Side-chain edits in a minibinder against a surface-adhesin protein E-like domain

The target is a surface-adhesin protein E-like domain-containing protein from Nitrosomonadales, possibly one domain of it: MKKLLLILILALMNTNAIAEWTAVKWDHEDGGLTLYVDHATIRKENNRVKMLSLTDFEVIEKNETDLFSSRTQNEFDCEGKKMRQLYYALYSGSMGKGKMEHSNSEHLKWMPVKSGSMEEAMWTIACGKKA

The starting design is a 91-residue helical minibinder: METAEKLQELYEEIEELFEEAREKGAEDDEEARKELLEKVYELLQEFAEKHKDDDEIRRKVRLAIAIVIYDYYFKVMSLENVLKIIQEILL

Structure prediction before any mutation:
């Protein structure tokens, strides 16, 4: 009885962090999409870093506006200045709170991080670099 | 039944646009890629309007539009992967 109660309490204490999405700005932002990162998800292993990001955007069809969001895990090559998406989930709602409509866990190809891009803003945060 | 056939035809039109763009080098040309995604966006919008009374078509087309918007901004996926995701959504 005491051992089971202790295990339950420890399990509850481990259900902890709510995601803390921090808005990110970048050069040439046009306002069609808002980027967030969760600093608590940064995991560094030598020159490689993984981090979660979230984007909010609108789909406008006629007079109807739908809110969507995409939660992604990206991996960054800090010295090579490259990035790849490890997975994403598309939600029919803002801030990852709607229904998960689609997801894909196939790792995508490494791509160069272009100056002034949203990817550079993420890479800069993940790798602790200066813009 | 009939909805599935309409969605299959839509996908085939999108696939043709991707092939045309790939032949023009859209994988390595940001401007050609943007033109492709704008054409796909317009096609999806027109299709949704044509079938506005079909809730399944509207739902699937809105999801495909979301993927197009996502790639328009991120450009982190290959065109093959974008097309595959659109296929999975529509079919």

The site consists largely of strands, where the target's Phe57, Val59, Phe68, Tyr88 and Leu90 offer nonpolar surface and its Glu61, Glu64 and Asp66 form an acidic patch. Binder helix 3 lies against these residues, supported by helices 2 and 4 and a loop. All structures and binding outcomes here are computational estimates, and none has been measured. Each candidate is made from, and compared with, the best design so far, called the incumbent.

1. Y73E leaves predicted affinity essentially unchanged. In helix 3, Tyr73 rests against target Asp30, Gly32 and Leu33. Glutamate keeps only the leucine contact and brings a negative charge near the aspartate, so the contacts do not explain why it is tolerated. The starting design remains the incumbent.

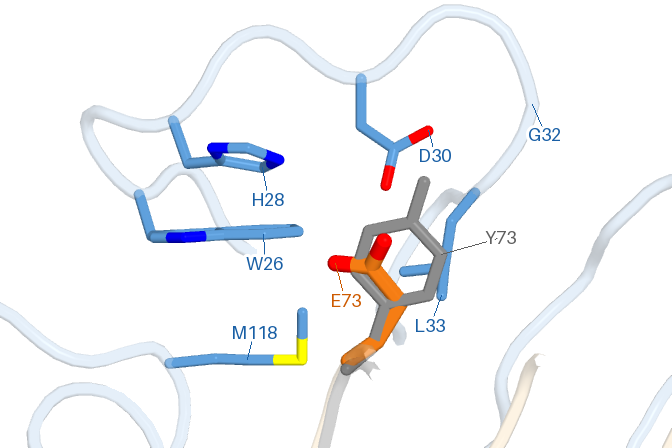
Y73E beside target Asp30, Gly32 and Leu33, with the old side chain gray, the new one orange and target residues blue. In every panel, a dashed line is a polar contact in that particular model; the description keeps to bonds found in a majority of the models.

2. With L63V/K84R, predicted affinity increases greatly. The smaller Val63 still meets target Phe68 and Glu101, while Arg84 only grazes target Glu106, with which the lysine formed a salt bridge. Binder Ile67 shifts from target Tyr88 to His102. Helix 3 may sit more favorably, but neither edit can be credited alone. Both are carried forward.

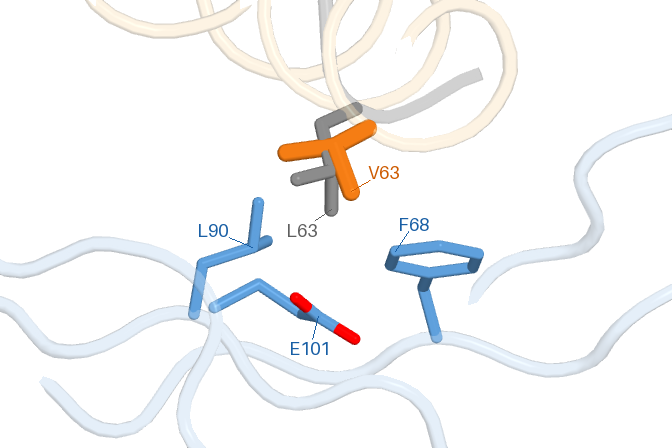
L63V with target Phe68, Leu90 and Glu101.

3. I69V/Y73N decreases predicted affinity sharply, and the candidate cannot be placed reliably on the target. In the incumbent, Ile69 touches target Phe57 and Val59, and Tyr73 now also hydrogen-bonds to target Asp30. Shortening both side chains plausibly removes too much packing surface.

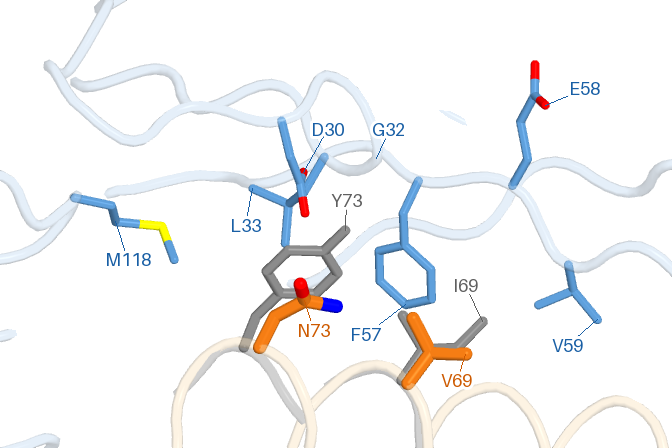
I69V/Y73N laid onto the incumbent's pose, with target Asp30, Leu33, Phe57 and Val59.

4. After E30A, predicted affinity holds steady. Alanine gives up the salt bridge from helix 2 to target Lys114, suggesting that this pairing contributes little, as is common for charges exposed to water. The edit is not retained.

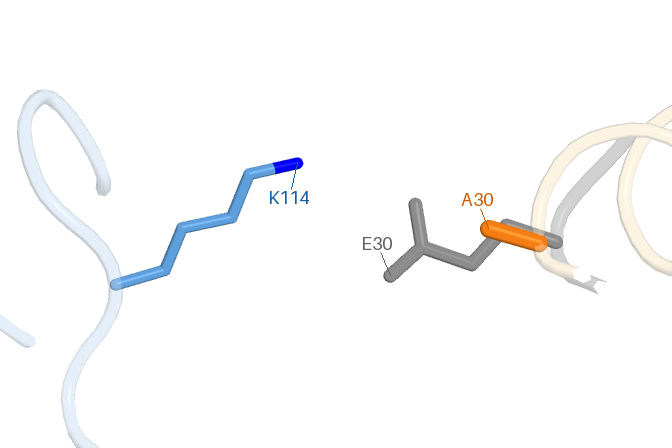
E30A with target Lys114.

5. R62Q/R84H causes a large decrease in predicted affinity, with no dependable bound model. Arg62 forms salt bridges with target Glu61, Glu64 and Asp66, whereas Arg84 hardly reaches the target. Neutralizing position 62 is the likelier cause, although the pair does not isolate it.

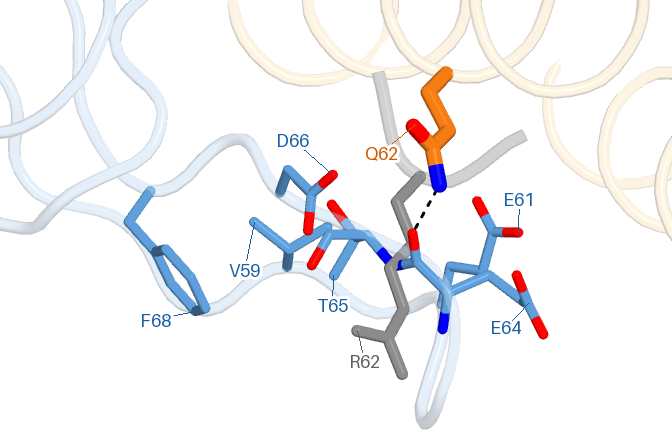
R62Q with target Glu61, Glu64 and Asp66.

6. F18Y/E49Y increases predicted affinity. In helix 2, Glu49 only brushes target Lys62, but Tyr49 lies against it, as aromatic rings often do along lysine side chains. Position 18, in helix 1, has no persistent target contact before or after. This points to Tyr49 without proving its role, and both edits enter the incumbent.

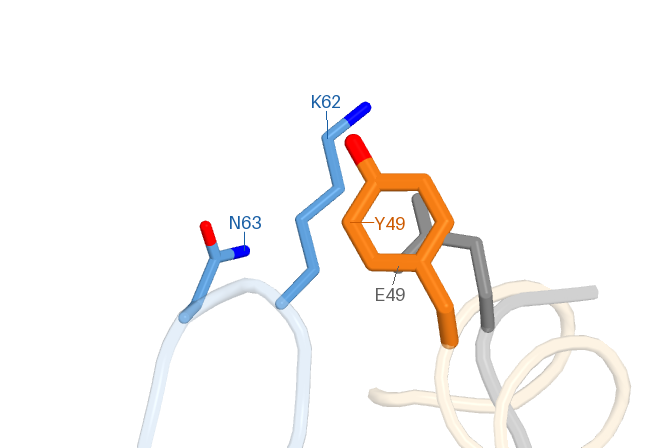
E49Y with target Lys62 and Asn63.

7. For R59K/I85K, predicted affinity decreases steeply. Position 59 remains a positive charge near target Lys99, and position 85, in helix 4, still touches target His102. These contacts explain little, though placing a charge where isoleucine packed may be costly.

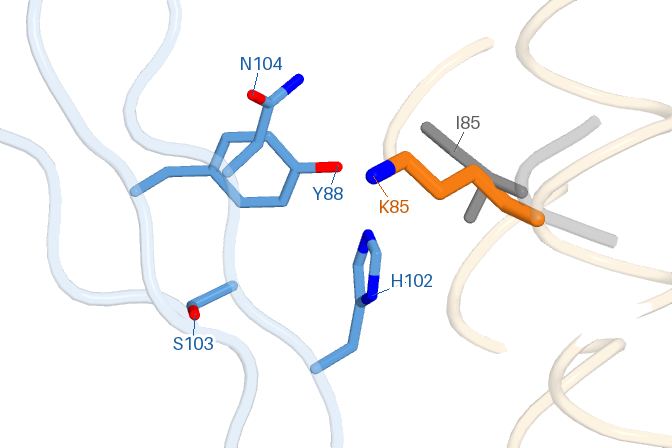
I85K with target Tyr88, His102 and Asn104.

8. Y73H decreases predicted affinity. Histidine reaches target Leu33 but loses the hydrogen bond to Asp30 and the packing against Asp30 and Gly32. A smaller aromatic ring appears to be an incomplete substitute for tyrosine.

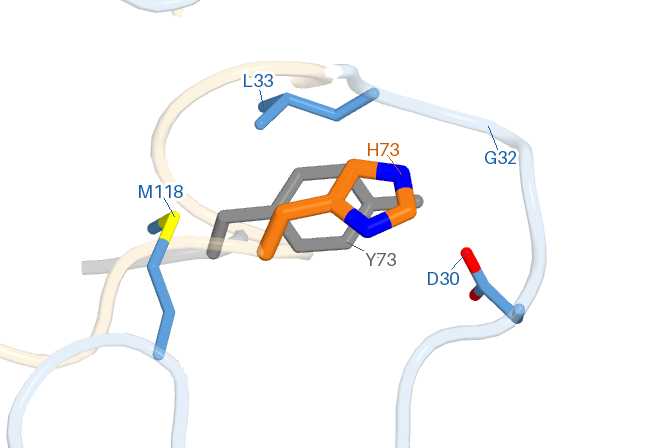
Y73H with target Asp30, Gly32 and Leu33.

9. With R62E/I69E, predicted affinity decreases greatly, and the binding arrangement becomes uncertain. Glu62 would face the acidic patch that arginine complements, and Glu69 would press a charge against target Phe57 and Val59. Either mismatch could account for the loss.

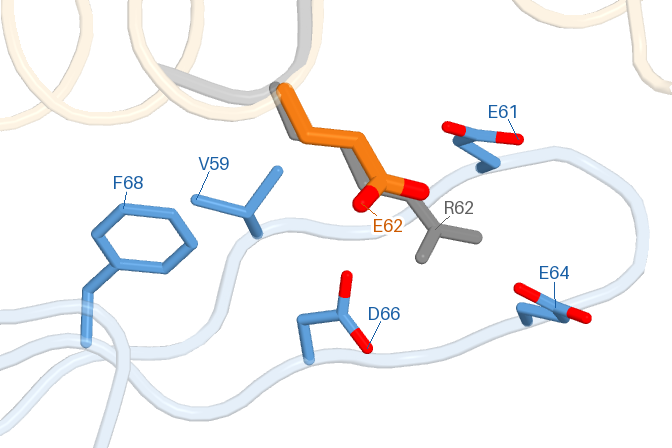
R62E laid onto the incumbent's pose, with target Glu61, Glu64 and Asp66.

10. Y73N alone produces a large decrease in predicted affinity. Asparagine keeps target Leu33 and gives up Asp30 and Gly32. Histidine does the same at less cost, so these contacts do not account for the size of the decrease.

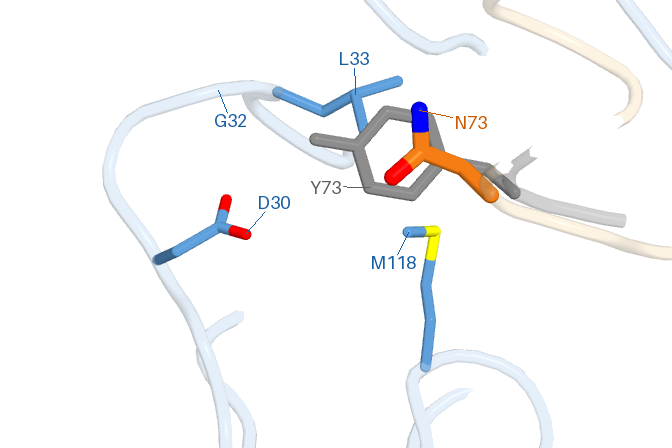
Y73N with target Asp30, Gly32 and Leu33.

11. R58Y/Y73R strongly decreases predicted affinity. Tyr58 replaces a salt bridge to target Glu64 with only marginal contact. Arg73 forms a salt bridge with target Asp30 but no longer covers Gly32. The new charge pair apparently cannot offset what the two edits cost together.

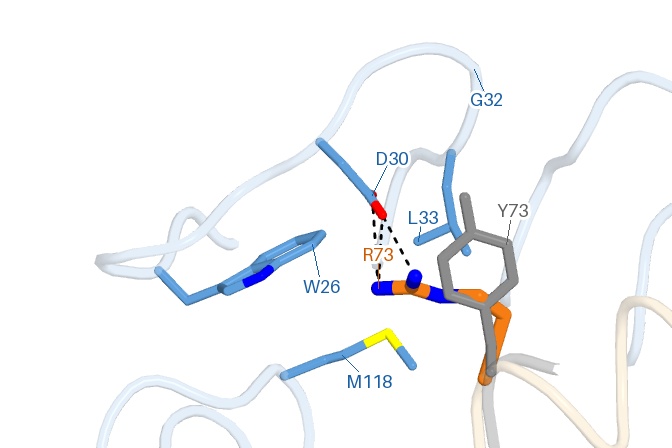
Y73R with target Trp26, Asp30, Gly32 and Leu33.

12. Under Q45E/Y73V, predicted affinity decreases. Gln45 in helix 2 hydrogen-bonds to the backbone of target Ile60; glutamate loses this bond, although binder Tyr41 gains one there. Val73 touches only target Leu33. The share of each edit is unresolved.

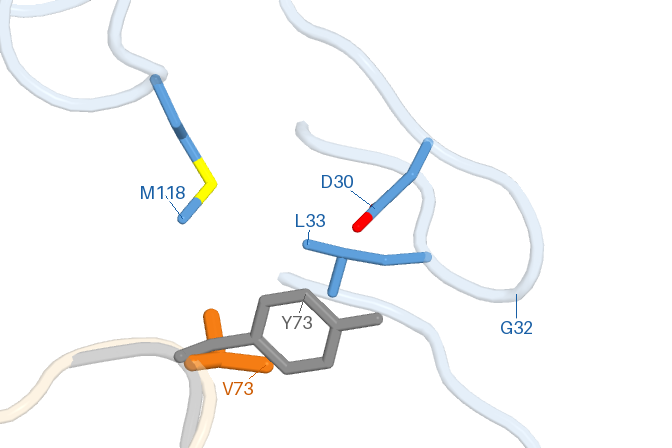
Y73V with target Asp30, Gly32 and Leu33.

13. I69V by itself decreases predicted affinity. Valine, one carbon smaller, still meets target Phe57 but falls short of Val59. Isoleucine's extra reach seems useful on this hydrophobic stretch of strand.

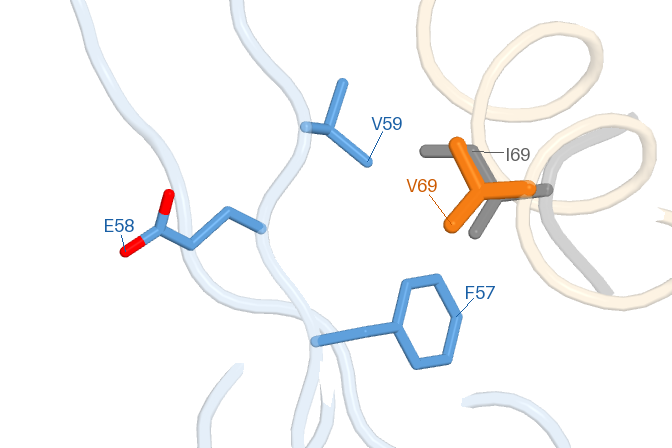
I69V with target Phe57, Glu58 and Val59.

14. With Y73R alone, predicted affinity decreases sharply. Arginine touches target Leu33, but the salt bridge to target Asp30 seen in candidate 11 is absent. A nearby opposite charge thus does not ensure a favorable pairing.

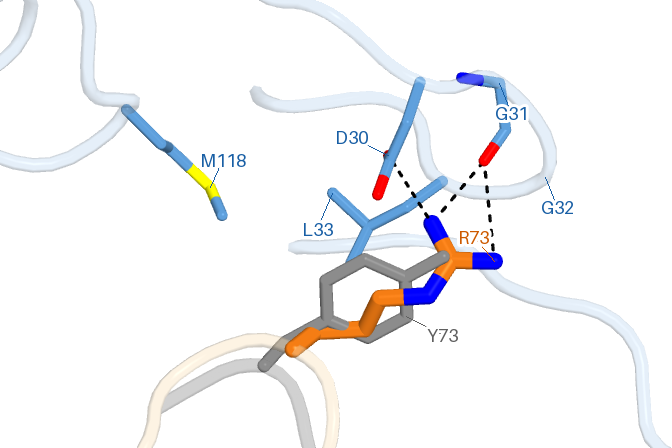
Y73R with target Asp30, Gly31, Gly32 and Leu33.

15. K75N brings an increase in predicted affinity. This loop position only skims target Met111 before the edit, and Lys109 and Met111 after it. Binder Tyr70 meanwhile gains a hydrogen bond to target Thr72 and packing against Gln85. The benefit may be indirect, or may come from removing a positive charge near target Lys109. The edit is carried forward.

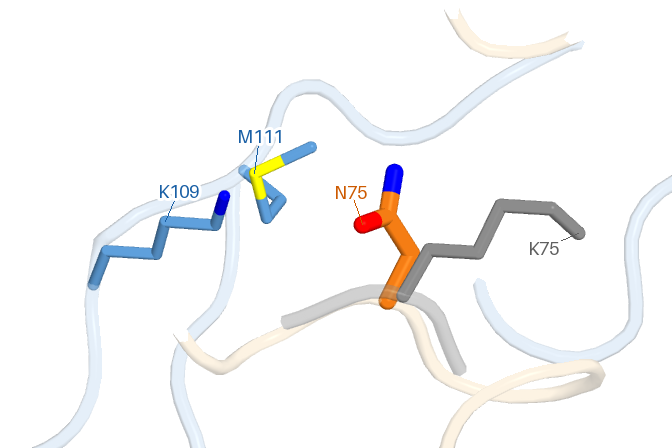
K75N with target Lys109 and Met111.

16. S78D decreases predicted affinity. Ser78 in the loop has no lasting target contact, whereas aspartate forms a salt bridge with target Lys109. However, binder Tyr70 loses the contacts it has just gained, which may outweigh the added pairing.

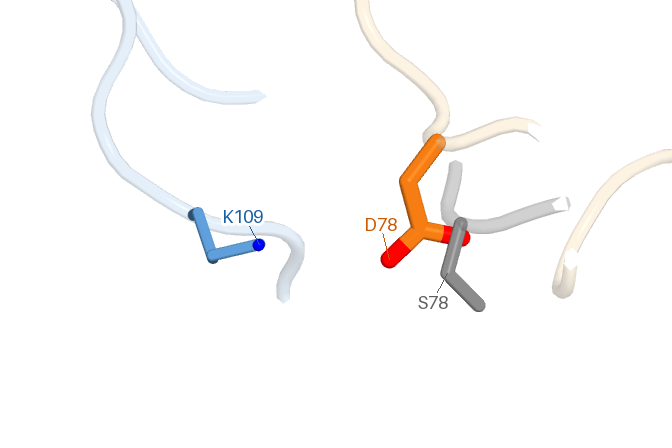
S78D with target Lys109.

17. For V76T/S78D, predicted affinity also decreases. Val76 sits against target Gln85 and Leu108 and shares a backbone hydrogen bond with target Lys109. Thr76 exchanges these for contact with target Met83, while Asp78 scarcely reaches the lysine. The loop seems to shift, but S78D is already unfavorable alone, so threonine's own cost is uncertain.

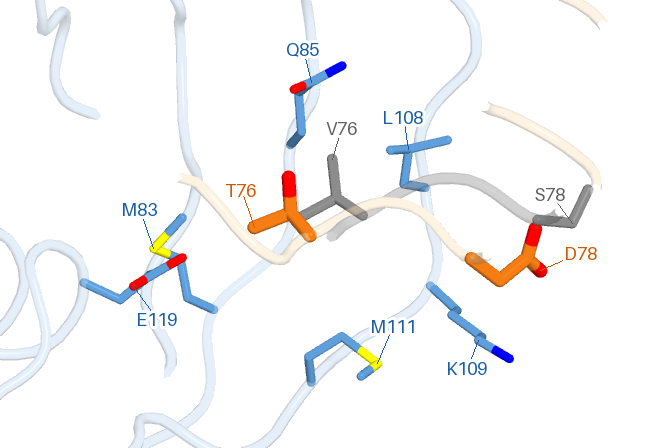
V76T/S78D with target Met83, Gln85, Leu108 and Lys109.

18. R62D greatly decreases predicted affinity and yields no trustworthy model of the complex. The incumbent's Arg62 lies against target Glu61 and forms a salt bridge with target Asp66. A short acidic side chain probably replaces that attraction with repulsion.

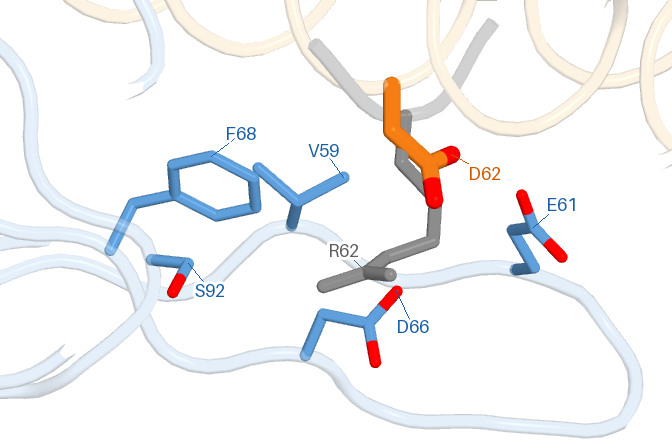
R62D with target Glu61, Asp66 and Phe68.

19. With R62L, the decrease in predicted affinity is again large. Leucine contacts target Glu61 and Phe68 but cannot pair with Asp66. Together with the glutamine, glutamate and aspartate candidates, this suggests that the patch favors a positive charge, for which packing alone is no substitute.

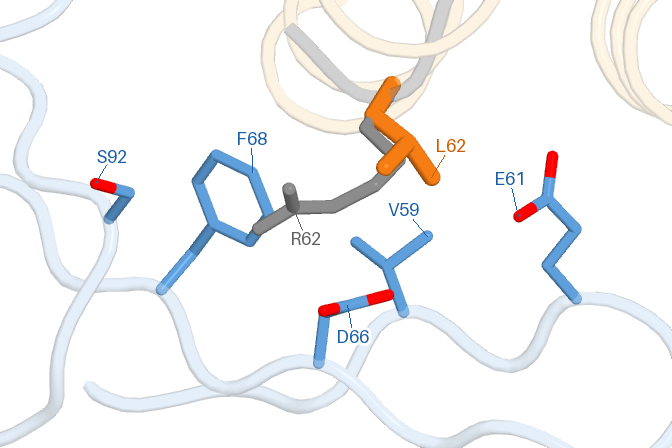
R62L with target Glu61, Asp66 and Phe68.

The best design overall is candidate 15, which carries F18Y/E49Y/L63V/K75N/K84R. Its interface is modelled with confidence, and its predicted affinity is far above that of the starting design.

Its sequence is: METAEKLQELYEEIEELYEEAREKGAEDDEEARKELLEKVYELLQEFAYKHKDDDEIRRKVRVAIAIVIYDYYFNVMSLENVLRIIQEILL

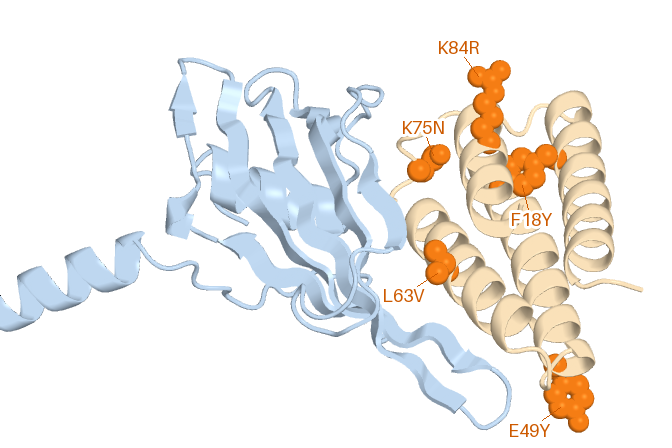
The final complex, with the target pale blue, the binder pale orange and side chains that differ from the start as orange spheres.

The predictions favor a binder whose helix 3 combines a positive charge with hydrophobic packing: arginine at 62 for the target's acidic patch, and isoleucine at 69 to span target Phe57 and Val59. At 73 they favor tyrosine, against target Asp30 and Leu33, over histidine, asparagine or arginine; glutamate matches it, but is tested only in the starting design. Binder Ile65, Ala66, Ile67 and Phe74 supply further nonpolar packing, and Tyr70 adds both a ring and hydrogen bonds, though no edit tests these five.

Around this core, the predictions favor valine at 63 and tyrosine at 49, each introduced with a partner edit, and neutral asparagine at 75. They tentatively support keeping Gln45, Val76 and Ile85. They disfavor removing or reversing the charge at 62, shortening 69, and adding charges simply to form salt bridges, since the new bridges at 73 and 78 both accompany lower predicted affinity.